The target is a DUF721 domain-containing protein from an Actinomycetota bacterium.

Target sequence: MEMLGQTLKETLEKIGLEITYEVNLLQTKWEEVVGKNAAKNSRPMTIKNRILIVETSSPAWSHRLTMMKKEILDKAIVGEEKLKDVRFTASLPTKKAINS

Starting binder sequence: SKKLEKRLKKNWKEIKKYRKKILKVIDEIDKVPLSDDQAKRFLDIADKALAELKKRYKKAKPEDLLKVQVDVLKKFLKDLRKTLKKVKKENAN

Predicted structure:
Amino acid sequence: MEMLGQTLKETLEKIGLEITYEVNLLQTKWEEVVGKNAAKNSRPMTIKNRILIVETSSPAWSHRLTMMKKEILDKAIVGEEKLKDVRFTASLPTKKAINS
Amino acid sequence: SKKLEKRLKKNWKEIKKYRKKILKVIDEIDKVPLSDDQAKRFLDIADKALAELKKRYKKAKPEDLLKVQVDVLKKFLKDLRKTLKKVKKENAN
């Protein structure tokens, strides 16, 4: 099979797509944006169509941060275009799963 | 903050540079007839690059993530070039 070139190009895309400049900048400023406790329980993961995707450690943190959405969007200044929205999903491992 | 942003911009520039070089070497690889064993060596390089990325991302601080990507891309390019050189030599014999 001679799909090697395509596979190598896909590998290059995978290396580059997980962390971009804007996401990385937000990650370094995240505590400033959401505060210390929320930052321990959440992480910016990607920006798709100017929507920031944030993973949290629990559904409770996802709910709490969603209630802060407007404040977060006002503080999360990256690049030349504003973020349109931010979304939270509880997909980080729980503390009990980690300790077990 | 301004010092960190400058460092992130520098790393992002390096990422774009190495991506261009990797795309060029991939095009060169596509021009060489390869046995199944030779093609597998390139696939193994790709698998190793992704595994190293995952491993280092687990331990890296946010401010170091772009640098990790630079390091992984640099090694990916180096390994592709070395293997291409060896394959061309094998085919010449």
């Amino acid at each position: 099979m001679e799909m090697l070139g395509q596979t190598l190009k896909e590998t290059l895309e995978k290396i580059g797509l997980e962390i971009t400049y804007e996401v990385n900048l937000l990650q370094t400023k995240w505590e400033e944006v959401v505060g210390k406790n929320a930052a321990k329980n959440s992480r910016p993961m990607t920006i798709k169509n100017r929507i920031l995707i944030v993973e949290t450690s629990s559904p409770a943190w996802s709910h709490r941060l969603t209630m802060m959405k407007k404040e977060i969007l006002d503080k999360a200044i990256v690049g030349e275009e504003k973020l349109k929205d931010v979304r939270f999903t509880a997909s980080l491992p729980t503390k009990k799963a980690i300790n077990s | 903050s301004k010092k960190l942003e400058k460092r992130l911009k520098k790393n992002w520039k390096e990422i774009k540079k190495y991506r261009k070089k990797i795309l060029k070497v991939i095009d060169e690889i596509d021009k060489v007839p390869l046995s199944d064993d030779q093609a597998k060596r390139f696939l193994d390089i790709a698998d190793k690059a992704l595994a190293e990325l995952k491993k280092r991302y687990k331990k890296a601080k946010p401010e170091d993530l772009l640098k990790v990507q630079v390091d992984v891309l640099k090694k990916f390019l180096k390994d592709l070039r070395k293997t291409l050189k060896k394959v061309k030599k094998e085919n010449a014999n």

Nothing here was measured: every structure and every effect on binding is a computed prediction.

## Candidate 1: I26V + F76M

The I26V + F76M variant is predicted to keep the affinity of the baseline, which for now is the starting design. In the binder's first helix, the smaller Val26 reaches the same target residues as isoleucine: Gly5, Leu8 and Lys9. In the third helix, Phe76 rests against the target's Thr11, while methionine only grazes that area. Some looser hydrophobic contact seems tolerable, but neither substitution is kept.

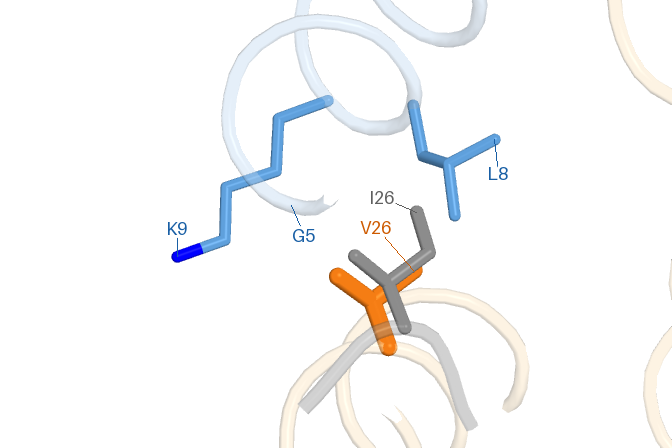
I26V beside the target's Gly5, Leu8 and Lys9, with the old side chain in gray, the new one in orange and target residues in blue. Throughout, dashed lines are the polar contacts of just the one model drawn; a bond that most other predictions lack is treated as absent in the text.

## Candidate 2: A46L + L80V

Predicted binding under A46L + L80V is preserved. Growing the binder's Ala46, in the second helix, to leucine extends its reach from the target's Thr11 to Leu8. Shortening the binder's Leu80 pulls it away from that same Leu8, so the changes may offset each other. The baseline stands.

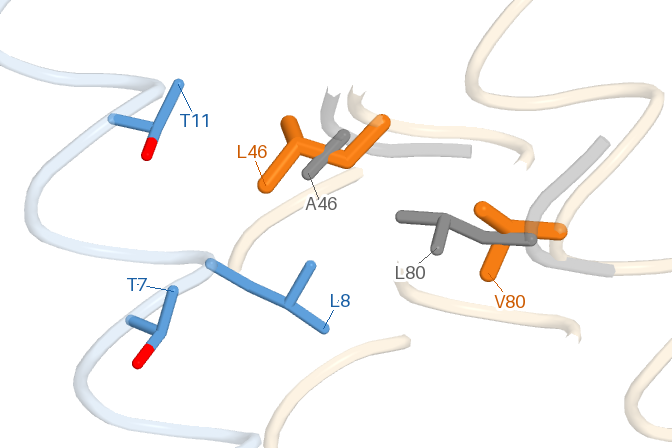
A46L and L80V with the target's Thr7, Leu8 and Thr11.

## Candidate 3: L66F + F76R

In the L66F + F76R variant, the modeled bond with the target is far weaker than in the baseline. The binder's Leu66 normally sits against the target's Tyr21 and Asn24, and its Phe76 against Thr11. The variant cannot be placed reliably, so its contacts are unknown. A rigid ring may crowd position 66, or arginine may bring a charge into greasy surroundings at 76. The pair is dropped.

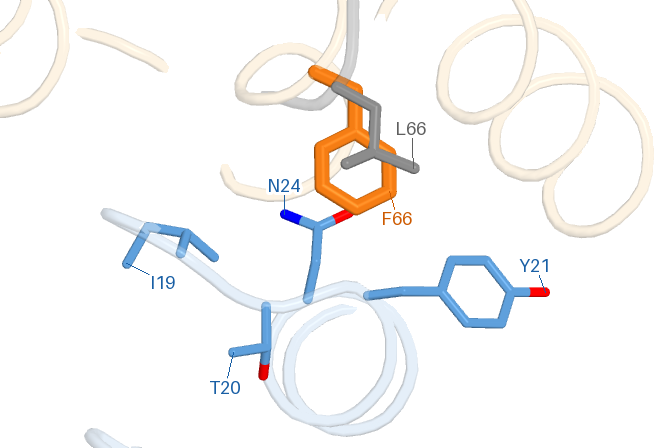
L66F near the target's Ile19, Thr20, Tyr21 and Asn24.

## Candidate 4: Y57E + F76Y

The predicted outcome of Y57E + F76Y for engagement of the target is essentially no change. Glutamate at binder position 57 gives up tyrosine's contact with the target's Ile19. The binder's Tyr76 keeps the ring against the target's Thr11, adds Leu12 and hydrogen bonds to the backbone of Leu8. An extra hydroxyl evidently fits here, but the pair brings no net benefit and is set aside.

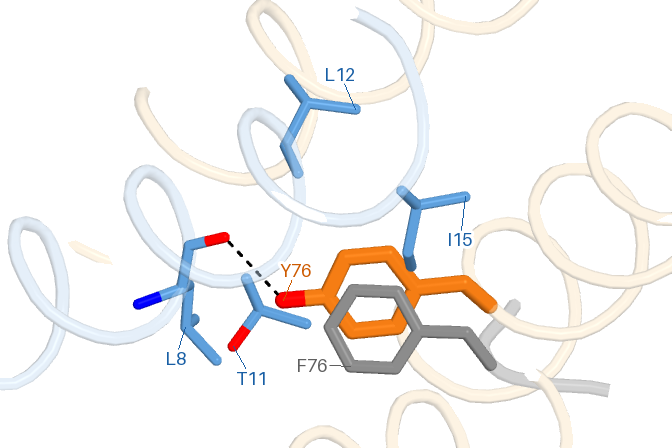
F76Y among the target's Leu8, Thr11, Leu12 and Ile15.

## Candidate 5: L43I + L66Y

What is modeled here is L43I + L66Y, and it appears to impair binding. In the baseline, the binder's Leu43 meets the target's Leu4 and Thr7, and its Leu66 meets Tyr21 and Asn24. Again no dependable binding arrangement emerges. Isoleucine's branching could disturb the second helix, but the feature shared with candidate 3 is an aromatic ring at 66. Neither substitution goes forward.

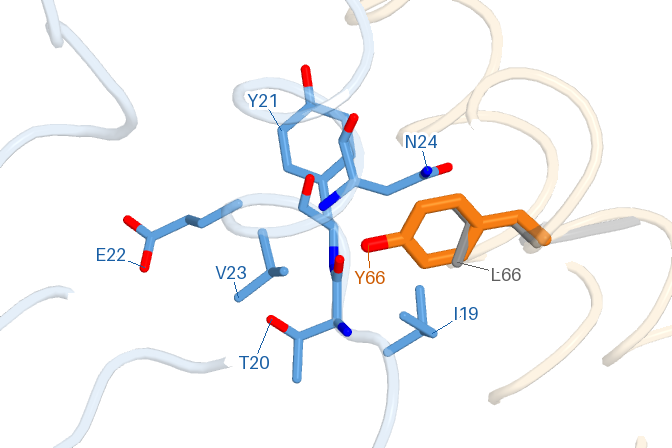
L66Y, laid onto the earlier design's pose, beside target residues Ile19 through Asn24.

## Candidate 6: R19K + Q69K

The R19K + Q69K variant is expected to match the baseline's affinity. The binder's Arg19 forms a salt bridge with the target's Glu13 and a hydrogen bond to the backbone of Leu12; lysine merely leans against Leu12. At binder position 69, lysine stays by the target's Ile15 and Ile19 but moves the backbone hydrogen bond from Ile19 to Gly16. Arginine's polar links look dispensable, and the baseline is unchanged.

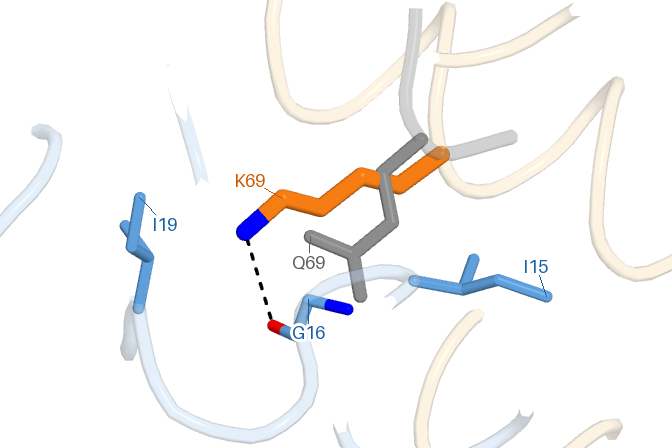
Q69K with the target's Ile15, Gly16 and Ile19.

## Candidate 7: L34I + Q69E

Computed binding under L34I + Q69E holds steady. In a binder loop, Ile34 makes firmer contact with the target's Leu4 than leucine does. The binder's Glu69 still touches the target's Ile15 but loses the hydrogen bond to Ile19, plausibly because a carboxylate cannot donate to a backbone carbonyl. That bond is either minor or compensated for, and the pair is not adopted.

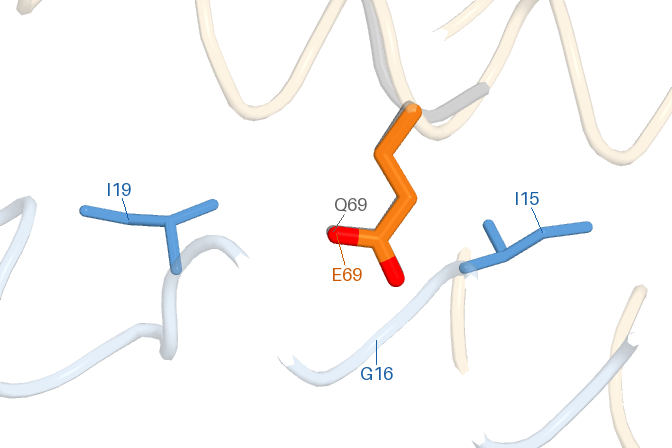
Q69E next to the target's Ile15, Gly16 and Ile19.

## Candidate 8: L8F + D30E

With L8F + D30E, the predicted bond is about as strong as in the baseline. The binder's Leu8 lies against the target's Tyr21 and Leu25, whereas phenylalanine meets Asn24 and Thr28. Farther along the first helix, the longer Glu30 trades aspartate's hydrogen bond to the target's Gly5 backbone for a salt bridge with Lys9. These look like even exchanges, and the baseline stays.

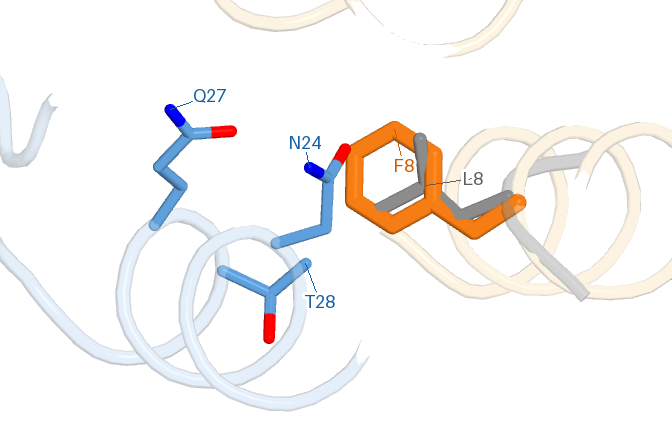
L8F with the target's Asn24, Gln27 and Thr28, the old binder laid onto the new pose.

## Candidate 9: L53F + L73Q

For L53F + L73Q, the prediction is little change in target engagement. The binder's Leu53 and Leu73 both touch the target's Ile15. Phenylalanine at 53 keeps that contact and adds Ile19, while the polar Gln73 shifts to the target's Leu12, which the binder's Arg19 leaves. Wider coverage on one side may balance a loss on the other. Neither substitution is retained.

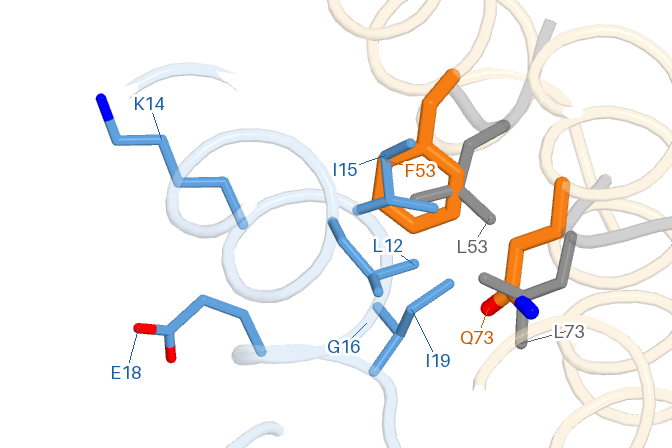
L53F and L73Q around the target's Leu12, Lys14, Ile15, Gly16, Glu18 and Ile19.

## Candidate 10: K9L + F42I

Modeling K9L + F42I suggests that binding is largely unaffected. Leucine at binder position 9 only skims the target's Tyr21, which the longer lysine lies against. The binder's Ile42 keeps phenylalanine's contact with the target's Leu4 and adds Leu8, so this greasy patch does not seem to need a ring. The baseline remains.

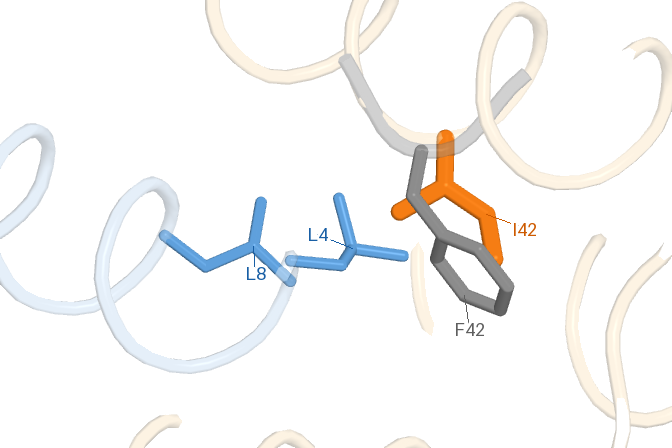
F42I against the target's Leu4 and Leu8.

## Candidate 11: I29L + L53E

The I29L + L53E variant is predicted to retain the baseline's affinity. The binder's Leu29 settles against the target's Leu4, which isoleucine only brushes. Its Glu53 stays against the target's Ile15 and gains a hydrogen bond to the Gly16 backbone, while its Asp30 loses the one to Gly5. Position 53 accepts both a ring and a charge, perhaps because it is partly exposed. The pair is left behind.

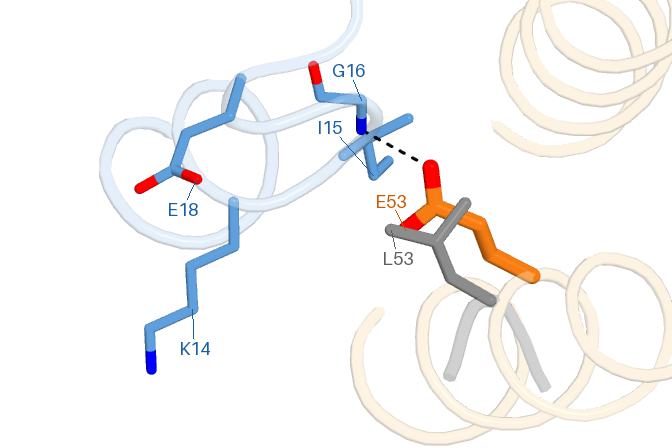
L53E beside the target's Lys14, Ile15, Gly16 and Glu18.

## Candidate 12: W12G + R19K

Predicted binding under W12G + R19K is impaired. The binder's Trp12 covers the target's Thr20 and Tyr21, while glycine hardly reaches Tyr21. Binder Lys19 again lacks arginine's polar links, but that was tolerated in candidate 6, making glycine the likelier cause. Having no side chain, it leaves Tyr21 less covered and may also loosen the first helix. The variant is discarded.

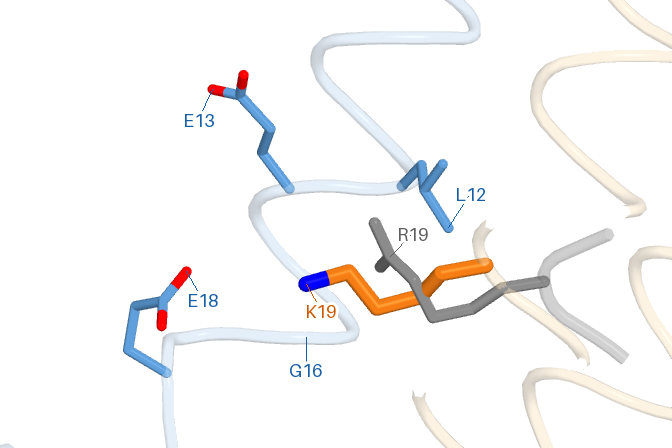
R19K near the target's Leu12, Glu13, Gly16 and Glu18.

## Candidate 13: L50Y + L65A

In the L50Y + L65A variant, the modeled bond is stronger than in the baseline. The binder's Leu50 touches the target's Thr11 and Lys14; tyrosine spans Lys14 and Ile15 and hydrogen bonds to Glu18. A ring with a polar tip suits this boundary between greasy and charged surface.

The binder's Ala65 retains only a trace of leucine's contact with the target's Ile19, but its Leu53 now reaches Ile19 and Glu18, and its Tyr57 also meets Glu18. The smaller residue may let the second helix settle closer, though the two substitutions cannot be credited separately. Both enter the baseline.

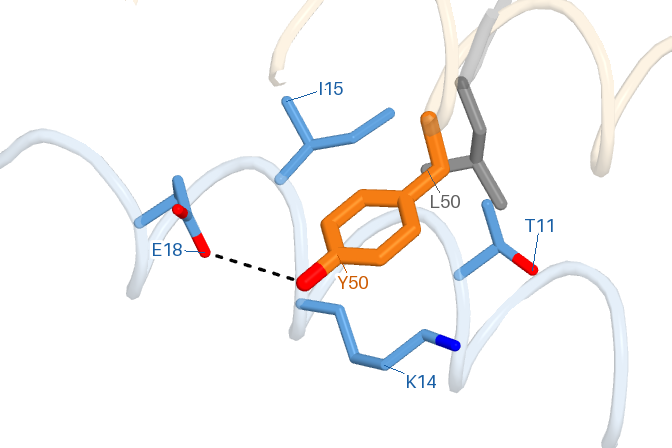
L50Y with the target's Thr11, Lys14, Ile15 and Glu18.

## Candidate 14: P33W + L66Y

The predicted outcome of P33W + L66Y is a loss of engagement. Neither proline nor tryptophan at binder loop position 33 makes lasting contact with the target. The binder's Tyr66 keeps the target's Asn24 but loses Tyr21, and the new Glu18 links from binder positions 50, 53 and 57 disappear. Removing proline could matter, but a ring at 66 once more accompanies a setback, perhaps by displacing the binder. The pair is rejected.

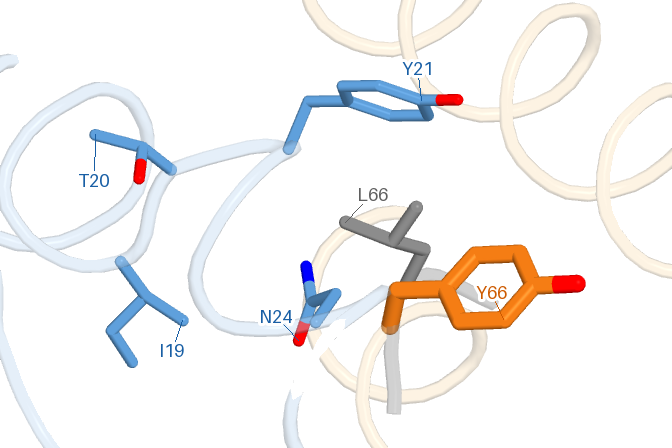
L66Y beside the target's Ile19, Thr20, Tyr21 and Asn24.

## Candidate 15: W12N + F76M

The model of W12N + F76M points to enhanced binding. The binder's Asn12 gives up tryptophan's contact with the target's Thr20 but, unlike glycine, stays against Tyr21. Its Met76 only brushes the target's Ile15, just as phenylalanine does in this baseline. The contacts do not explain the gain, though they suggest that a modest side chain suffices at 12. Both substitutions are carried forward.

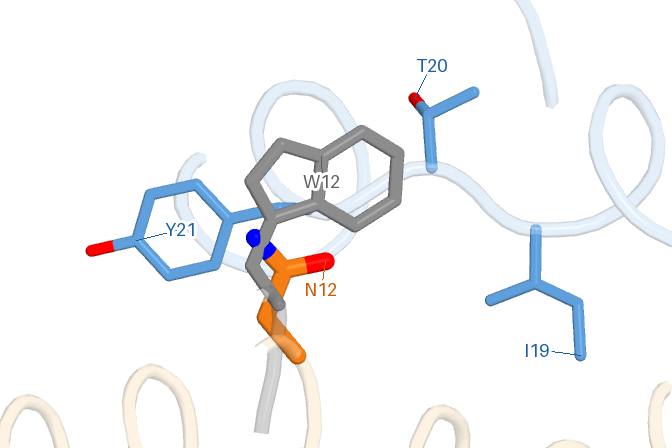
W12N near the target's Ile19, Thr20 and Tyr21.

## Candidate 16: R19E + Y57V

The R19E + Y57V variant is expected to gain affinity. Glutamate at binder position 19 loses arginine's salt bridge to the target's Glu13 and its hydrogen bond to Leu12. By this stage the binder's Tyr57 touches the target's Glu18, Ile19 and Met45 and hydrogen bonds to Gln27 and the Met45 backbone; valine keeps only a faint touch on Ile19.

The binder's Leu66 picks up the target's Ile19, but contacts are mostly lost and offer no clear reason for the improvement. Both substitutions join the baseline.

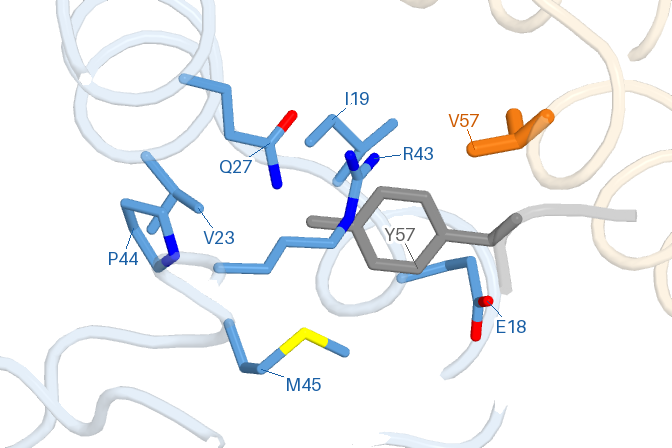
Y57V with the target's Glu18, Ile19, Val23, Gln27, Arg43, Pro44 and Met45.

## Candidate 17: D47E + E63R

Computed binding under D47E + E63R is preserved. Binder position 47 only grazes the target's Thr11, and position 63 its Thr28, both before and after. Even a charge reversal seems to matter little this far out on the rim, and neither substitution is kept.

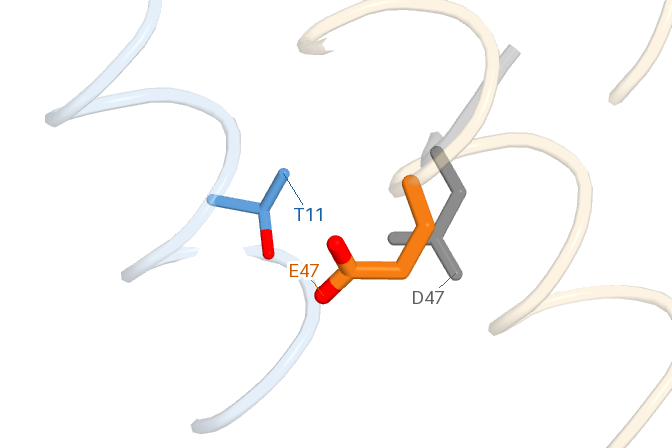
D47E near the target's Thr11.

## The final design

The best design overall is candidate 16, carrying W12N + R19E + L50Y + Y57V + L65A + F76M. It is predicted to bind far better than the starting design, and its modeled interface is well defined.

Final binder sequence: SKKLEKRLKKNNKEIKKYEKKILKVIDEIDKVPLSDDQAKRFLDIADKAYAELKKRVKKAKPEDALKVQVDVLKKMLKDLRKTLKKVKKENAN

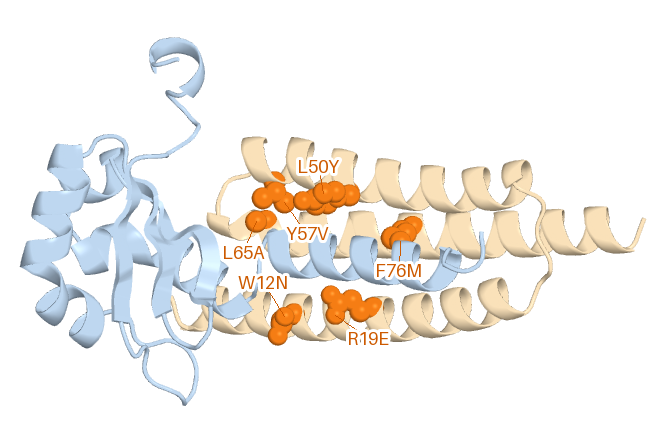
The whole final complex, with the target in pale blue, the binder in pale orange and side chains that differ from the start as orange spheres.

## What this target wants

The predictions favor hydrophobic cover along the target's first helix. The binder's Phe42 and Leu43 meet the target's Leu4, its Ile22, Leu23 and Ile26 cover Leu8 and Leu12, and its Leu53 and Leu73 flank Ile15. Several of these positions accept other side chains, but no such swap brings a predicted gain. Alongside them, the binder's Asp27 pairs with the target's Lys9, while its Asp30 and Gln69 hydrogen bond to the target backbone.

Tyrosine is favored at binder position 50, together with a small residue at 65. Its ring stays against the target's Lys14 and Ile15, although the Glu18 hydrogen bond is absent from the final model. Farther along, the binder's Leu8, Lys9, Asn12 and Leu66 surround the target's Tyr21, and its Pro62 meets Asn24, Gln27 and Thr28.

The predictions argue for keeping leucine at binder position 66, since every candidate with a ring there fares worse, though always with a second substitution. Glycine at 12 and arginine at 76 are also suspect. Large side chains are unnecessary at 12, 19 and 57, where the design improves in prediction even as it sheds contacts.